Side-chain swaps in a nanobody against a CheW-like domain

The target is a CheW-like domain-containing protein from Pseudomonadota: MGKPRSGPRLHSLEVPLDGITLLVPSAAIAEVINLQNMVPVPFSQPWMNGAIGWRTLAVPVISFETLLGAPATARPAIGKIVVFYPLGGRQDWEFFAMFAASEPRPQVLDGSQPVAEGSELPDSPYIAAGLKVDGRLILIPDLEALKKAFYPT

The starting binder is a nanobody, numbered sequentially along its chain: QVQLQESGGGLVQAGGSLRLSCAASGRGFSDYNFGWFRQAPGKEREFVAAIYRDGSSTNYADSVKGRFTISRDNAKNTVYLQMNSLKPEDTAVYYCAALLERRPLHFTLYWGQGTQVTVSS

Folding the sequences together gives this model.
Amino acid sequence: MGKPRSGPRLHSLEVPLDGITLLVPSAAIAEVINLQNMVPVPFSQPWMNGAIGWRTLAVPVISFETLLGAPATARPAIGKIVVFYPLGGRQDWEFFAMFAASEPRPQVLDGSQPVAEGSELPDSPYIAAGLKVDGRLILIPDLEALKKAFYPT
Amino acid sequence: QVQLQESGGGLVQAGGSLRLSCAASGRGFSDYNFGWFRQAPGKEREFVAAIYRDGSSTNYADSVKGRFTISRDNAKNTVYLQMNSLKPEDTAVYYCAALLERRPLHFTLYWGQGTQVTVSS
């Protein structure tokens, strides 16, 4: 008798960035599009690099690496743009985007993946956990911390 | 909302100087970050300089650092770009932009009509 595992299965995507890989729910991604030039809008937040046009919207491009404390990064020569839905559902059409080094990869979480130790993670409030998949460290963002950064009261 | 009108462009010899002005009309000038951008024929619009609403924080493209200075005068609702040591490569239409940030991901961007700067060798 081959019953499925009893725990919930989470449909996720690995989003490879510059030197790190994020794991996000599949439902968080609105679209993956080809690279295009970014207008370097003078946002007050250093992790907001500029804006792109998408479906009649000006969508801000953020750098997760800069949120974690890395220096500002340039548009990569190769890769994709990943457009995300607003965190916590659709509010005020606040989509955002990131440059990705390559096409996001499907990942189904079923509880069997080893959890990375805290010492292996970046020292950041924006990382909730890490998993090891085929020897690679994959970082899970802290959605509540991101909401506070994106939607401060 | 804000409306932006650039002025001060023109023809200048290499090594010369120009000062661009961006007059803003509408409410809330002190709440905006402002930027200057430029676009040469056949090229993408590129960032030149920004001045933030705190009045003292600035940012410059590497190609203009040390030669260009952005400033703002909240009493006159005007943003300036002082351009010194001009080079033929600085030839472009220069645009003023105003950014209103209600929160990090909620913003509105306004553009001016542009002013032509031509630097002859």
């Amino acid at each position: 008798m081959g019953k499925p595992r009893s725990g919930p299965r989470l449909h996720s995507l690995e989003v490879p960035l510059d030197g790190i890989t994020l794991l996000v729910p599949s439902a968080a991604i609105a679209e993956v599009i080809n690279l295009q030039n970014m207008v370097p809008v003078p946002f007050s937040q250093p992790w907001m690099n500029g804006a792109i046009g998408w479906r009649t919207l000006a969508v801000p491009v953020i750098s997760f690496e800069t949120l974690l404390g890395a220096p500002a990064t340039a548009r990569p020569a190769i890769g994709k743009i990943v457009v995300f839905y607003p965190l916590g559902g659709r509010q005020d059409w606040e989509f955002f985007a990131m440059f990705a080094a390559s096409e996001p990869r499907p990942q189904v979480l079923d509880g069997s993946q080893p959890v990375a130790e805290g010492s292996e993670l970046p020292d950041s409030p924006y990382i909730a956990a890490g998993l090891k998949v085929d020897g690679r460290l994959i970082l899970i963002p802290d959605l509540e911390a991101l909401k506070k950064a994106f939607y401060p009261t | 909302q804000v409306q932006l009108q650039e002025s001060g462009g023109g023809l200048v010899q290499a090594g010369g100087s120009l000062r661009l002005s961006c007059a803003a009309s509408g409410r809330g000038f002190s709440d905006y970050n402002f930027g200057w951008f430029r676009q040469a024929p056949g090229k993408e619009r590129e960032f030149v300089a920004a001045i933030y609403r705190d009045g003292s924080s600035t940012n410059y493209a590497d190609s203009v650092k040390g030669r260009f200075t952005i400033s703002r005068d909240n009493a006159k609702n005007t943003v300036y770009l002082q351009m010194n040591s001009l080079k033929p490569e600085d030839t472009a239409v220069y645009y003023c932009a105003a950014l209103l940030e209600r929160r990090p991901l909620h913003f509105t961007l306004y553009w001016g009509q542009g002013t032509q700067v031509t630097v002859s060798s």

The site combines a target loop around P40 to S44, a largely hydrophobic patch including W47, M48, P60, F96 and F150, and the acidic E94. The nanobody meets the loop with framework and CDR residues, while CDR3 also covers the patch and E94. All structures and outcomes here come from prediction, and none has been measured. Each variant is built on and compared with the template, the best design so far.

1. Q: What happens with E101R/T108E, both in CDR3?

A: Predicted binding is far weaker, and no reliable pose emerges. In the template, E101 lies against target F43 and hydrogen bonds to S44, including its backbone, while T108 makes no lasting contact. Arginine is longer and oppositely charged, so it probably cannot reproduce those bonds, though the new glutamate may also contribute. The template stays.

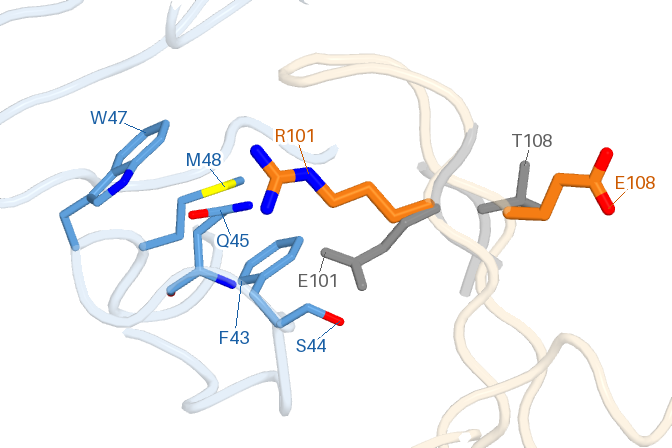
E101R/T108E is overlaid on the template's pose near target F43, S44 and Q45, with old side chains gray, new ones orange and target residues blue. In every panel, a dashed line is a polar contact in that particular model; a bond that most other predictions lack is treated as absent in the text.

2. Q: How does A50W/P104F/H106S, spanning CDR2 and CDR3, fare?

A: It is predicted to bind more tightly. A50 only grazed target P42, whereas the broad W50 ring rests on it. F104 keeps proline's contact with target F150 but exchanges Q45, W47 and P152 for A149 and Y151. S106 gives up histidine's hydrogen bond to target E94, and binder N33 loses its bonds to the target loop. Added nonpolar packing may outweigh these losses, but no single swap can be credited. All three enter the template.

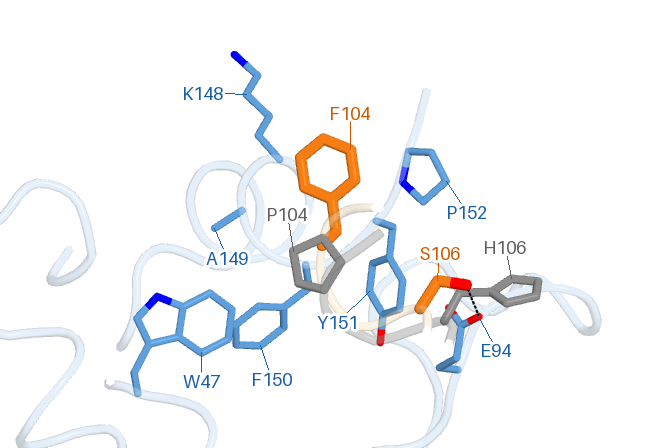
P104F/H106S is shown with target E94, A149, F150 and Y151.

3. Q: What does L105K do in the middle of CDR3?

A: The variant ranks far lower and has no dependable pose. L105 nestles among target W47, M48, P60, F96, F150 and Y151, and its backbone hydrogen bonds to that of F150. Lysine would put a charge in this oily pocket, where shedding its water is probably too costly. Leucine stays.

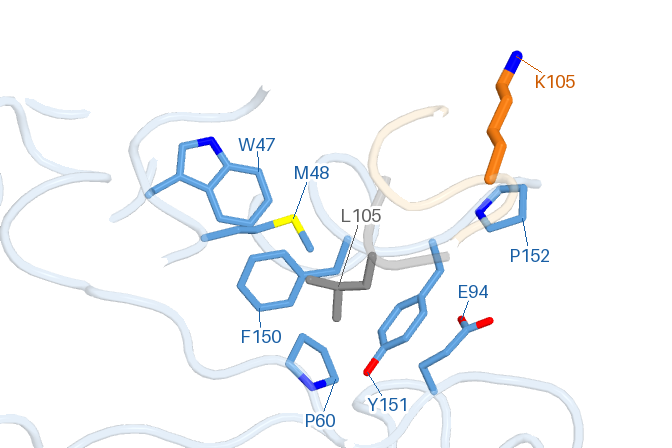
L105K is laid over the template's pose among target W47, M48, P60 and F150.

4. Q: And next door, what about F104V?

A: Predicted affinity is higher. F104 lay against target A149, F150 and Y151; V104 keeps F150 and recovers W47 and P152, which the original proline touched. Binder R103 also regains its salt bridge to target E94. A compact side chain seems to fit between W47 and P152 better than a large ring. V104 joins the template.

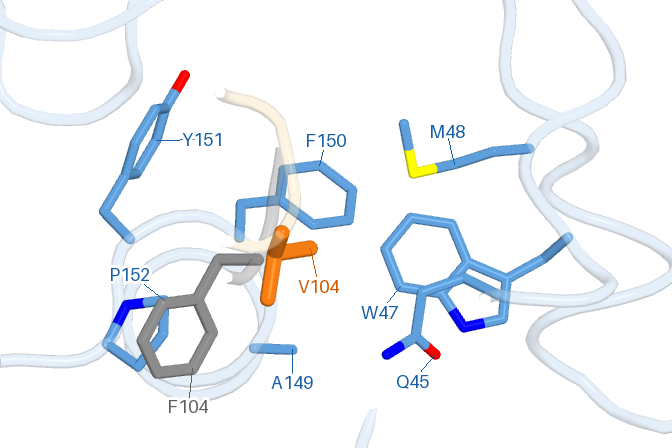
F104V is shown beside target W47, A149, F150, Y151 and P152.

5. Q: Does Y52F/S106H change the picture?

A: Predicted binding is about the same. CDR2 position 52 only brushes target P42, with or without its hydroxyl. H106 trades the hydrogen bond that S106 makes to E94 in this template for contact with target W93, and binder W50 picks up target V41. These changes may be minor or may cancel. Neither swap is kept.

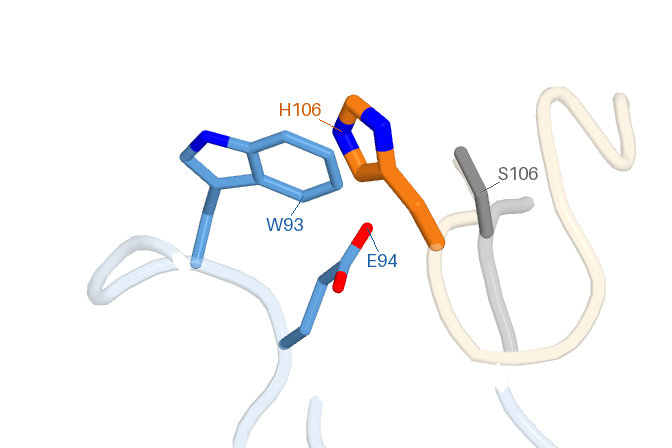
S106H is shown with target W93 and E94.

6. Q: What comes of Y52T/S106N at the same positions?

A: The variant ranks about level with the template. The shorter T52 loses tyrosine's faint contact with target P42, while N106 preserves the hydrogen bond to target E94 and also lies against that residue. Both positions appear to have some latitude. The template is unchanged.

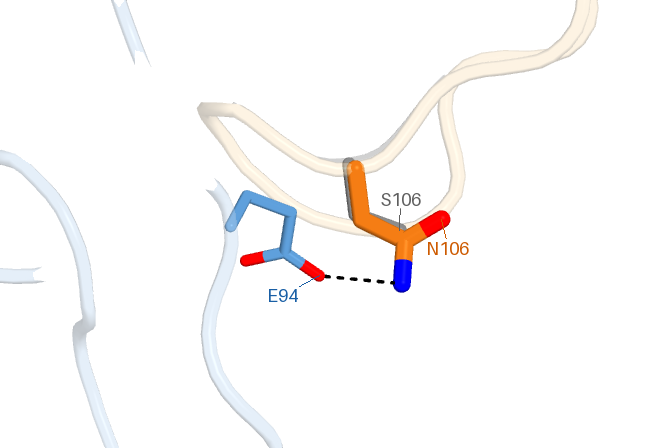
S106N is shown next to target E94.

7. Q: How does the nanobody respond to W50F/L99I?

A: It is predicted to bind more weakly. F50 still covers target P42, but CDR3 residue 99, which sat against target V41 and F43 as leucine, hardly reaches them as isoleucine. Binder E101 loses its packing against target S44, and new contacts from binder F37, Y52 and F107 apparently do not compensate. Isoleucine's branch near the backbone may fit poorly, though the smaller ring at 50 could also matter. Both swaps are dropped.

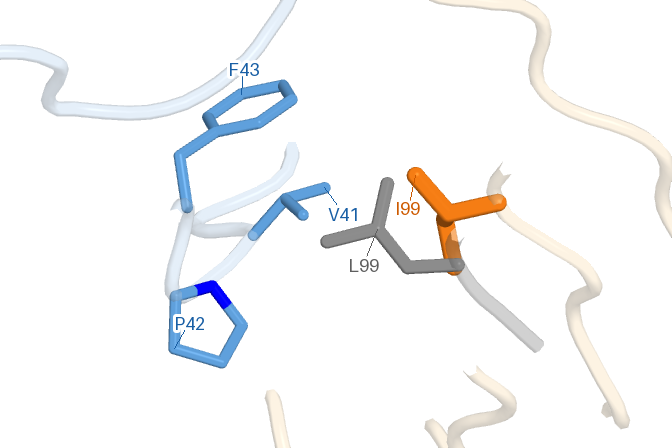
L99I is shown against target V41, P42 and F43.

8. Q: What is the effect of L99R alone?

A: Predicted affinity is much lower, and the complex has no trustworthy pose. Leucine offers a nonpolar surface to target V41 and F43. Arginine's long, charged side chain is probably hard to accommodate against those hydrophobic residues. L99 remains.

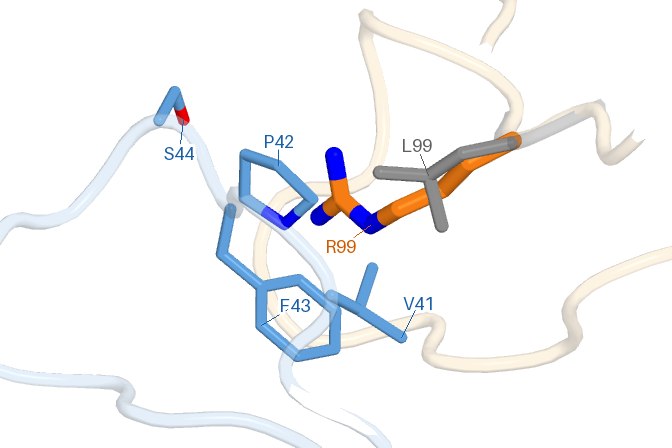
L99R is overlaid on the template's pose near target V41 to S44.

9. Q: What about L109P, near the end of CDR3?

A: This variant ranks far lower, with no convincing pose. L109 makes only glancing contact with target V41, too little to explain the drop. Proline restricts the backbone and removes an amide hydrogen, so it may distort CDR3 as a whole. The template keeps L109.

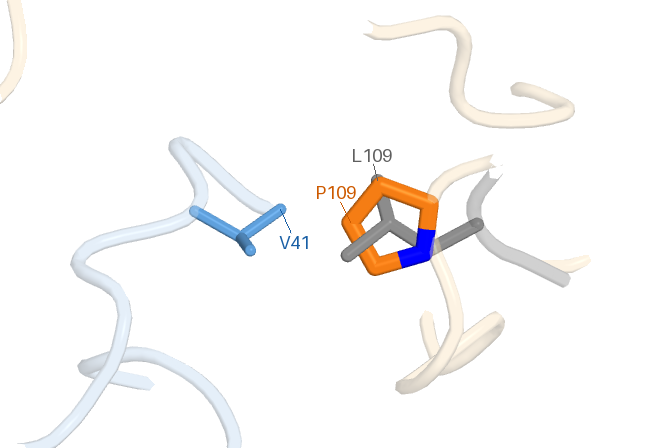
L109P is placed on the template's pose beside target V41.

10. Q: Where does Y52T/L99V/S106T land?

A: Predicted binding is much weaker. T52 makes no lasting contact, and T106 retains the hydrogen bond to target E94. V99 loses leucine's contact with target F43 and only skims V41, while binder E101 again stops packing against S44. Since Y52T was tolerated in variant 6, the short valine is the likeliest cause, although it is not tested alone. Nothing carries forward.

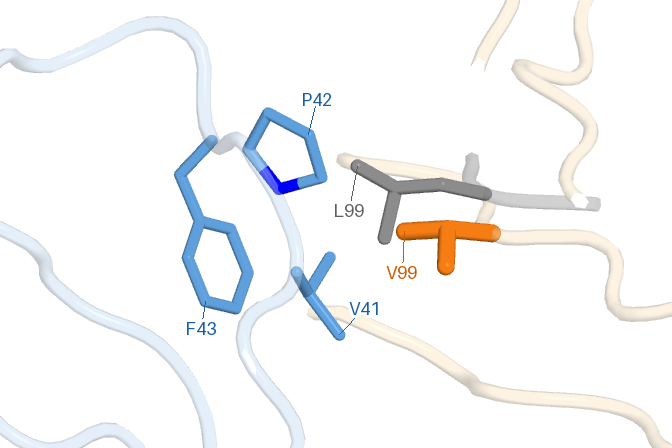
L99V is shown with target V41, P42 and F43.

11. Q: What follows from W50A/S106I/F107Y?

A: The nanobody is predicted to bind far more weakly, and its pose becomes uncertain. Alanine removes the ring that covers target P42, and isoleucine cannot make serine's hydrogen bond to target E94. Tyrosine adds a hydroxyl to the CDR3 ring that sits among target F43, A51, A58 and P60. Any of these could contribute, and the template stands.

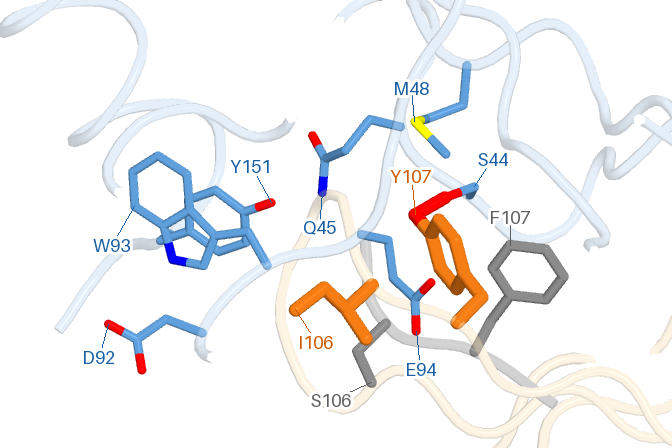
F107Y/S106I is shown with target S44, Q45, M48, W93 and E94.

12. Q: How does Y52F/R103G compare with the template?

A: It ranks higher. G103 gives up the CDR3 arginine's salt bridge to target E94, and F52 lightly touches target F43 and S44 as well as P42. Binder F37 and W50 gain contact with target V41, and F107 with V59. Glycine's flexibility may let the nanobody settle closer to these nonpolar residues. Y52F brought no gain when paired with S106H, which hints at R103G without isolating it. Both swaps enter the template.

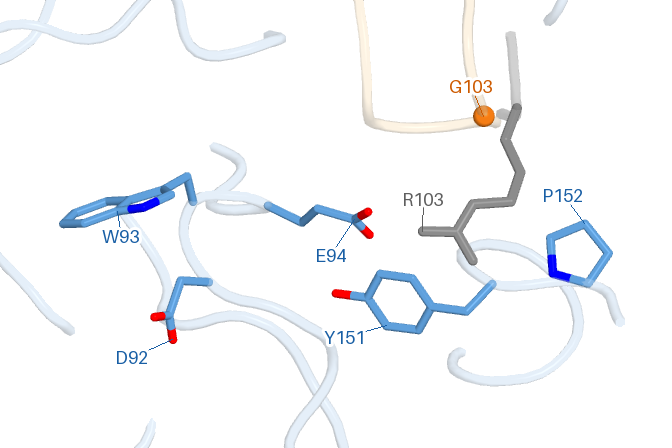
R103G is shown near target D92, E94 and Y151.

13. Q: What does W50M do in CDR2?

A: Predicted affinity falls sharply. In this template, W50 lies against target V41 and P42 and hydrogen bonds to the P42 backbone. Methionine retains only the packing on P42, and binder L109 loses V41 too. Hydrophobicity alone seems insufficient: tryptophan supplies both a wide, rigid face and a ring NH that can donate a hydrogen bond. W50 stays.

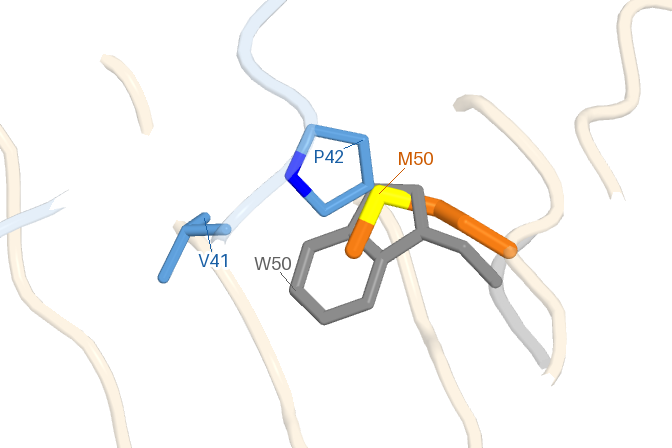
W50M is shown against target V41 and P42.

14. Q: What is the result of F52W/E101V?

A: The variant ranks much lower and yields no reliable pose. Valine's side chain cannot replace glutamate's hydrogen bonds to target S44. Tryptophan adds bulk where F52 just brushes target P42, F43 and S44, and may crowd that loop. The result echoes variant 1, though both change E101 alongside a second residue. Neither swap is kept.

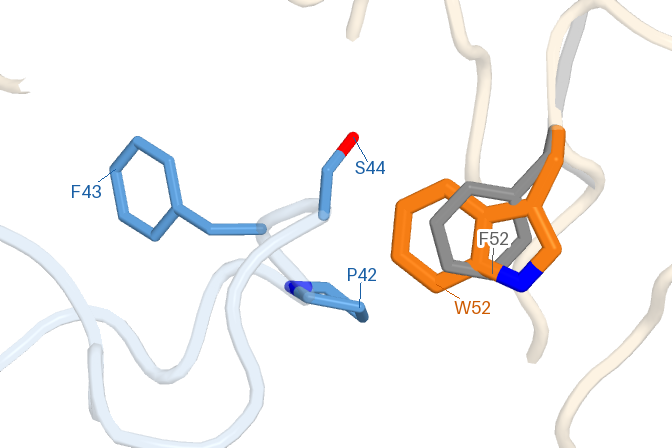
F52W is laid over the template's pose near target P42, F43 and S44.

15. Q: How about F52A/L99Q?

A: Predicted binding is far weaker, with no well-defined pose. Alanine removes the light contacts of F52, and glutamine puts a polar amide where leucine meets target V41 and F43. Position 52 has tolerated a small residue before, so L99Q is the more likely cause. The template is unchanged.

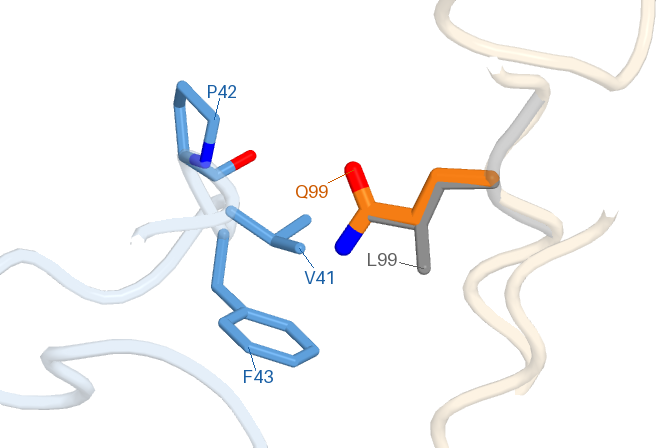
L99Q is overlaid on the template's pose beside target V41, P42 and F43.

16. Q: Where does W50F/L105I leave the design?

A: Its predicted affinity is much lower. F50 keeps target P42 but loses tryptophan's backbone hydrogen bond and its contact with V41, which binder F37 also loses. I105 stays in the hydrophobic pocket, gaining target W47 but losing P60. The loss at 50 resembles that of W50M and may be enough, so the cost of isoleucine remains unclear. Both swaps are set aside.

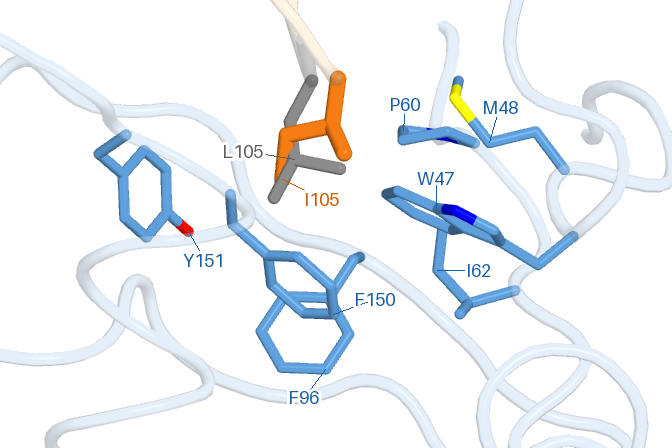
L105I is shown among target W47, M48, P60, F96 and F150.

17. Q: What happens with N59H/V104L/F107Y?

A: The variant is predicted to bind much more weakly. In CDR2, H59 grazes target P42 just as asparagine did. L104 keeps target F150 but exchanges W47 and P152 for Q45. Y107 keeps target F43 and P60 but loses A51, A58 and V59, and binder F37, L99 and E101 also shed contacts. The larger leucine, the added hydroxyl or both may push CDR3 out of place. None is retained.

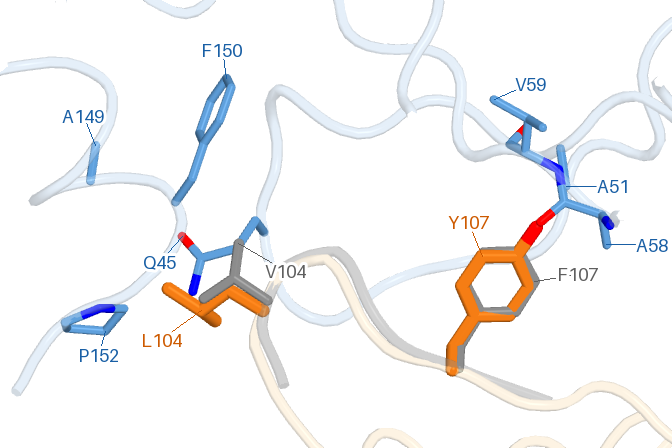
F107Y/V104L is shown with target Q45, A51, A58, V59, F150 and P152.

The best design is variant 12, which carries A50W/Y52F/R103G/P104V/H106S relative to the start. It ranks far above the starting nanobody, and its interface is predicted with confidence: QVQLQESGGGLVQAGGSLRLSCAASGRGFSDYNFGWFRQAPGKEREFVAWIFRDGSSTNYADSVKGRFTISRDNAKNTVYLQMNSLKPEDTAVYYCAALLERGVLSFTLYWGQGTQVTVSS

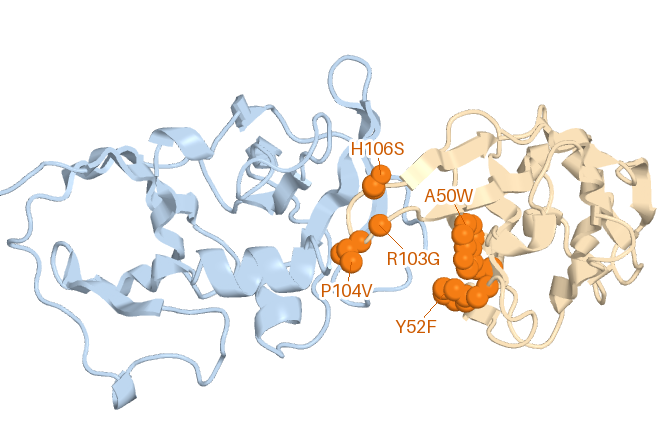
The final complex shows the target in pale blue and the binder in pale orange, with side chains that differ from the start as orange spheres.

The predictions favor close, mostly nonpolar packing against this target, supported by a few hydrogen bonds. Along the target's V39 to S44 loop, they favor tryptophan at binder position 50 to cover V41 and P42 and bond to the backbone, leucine at 99 against V41 and F43, and probably glutamate at 101 to bond with S44. Framework F37, F47 and W111 add packing here, and binder E44 hydrogen bonds to target N37.

On the hydrophobic patch, they favor a compact valine at 104 among target W47, F150 and P152, and leucine at 105 in the M48, P60, F96 and F150 pocket. Phenylalanine at 107 spans target F43, A51 and A58 to P60. Positions 52 and 106 appear more flexible, and the salt bridge from 103 to target E94 is dispensable.

The clearest things to avoid are a positive charge at 99 or 105, methionine at 50 and proline at 109. The predictions also lean against other replacements for L99, W50 or E101, tyrosine at 107 and leucine at 104, although those appear only in combination with other swaps.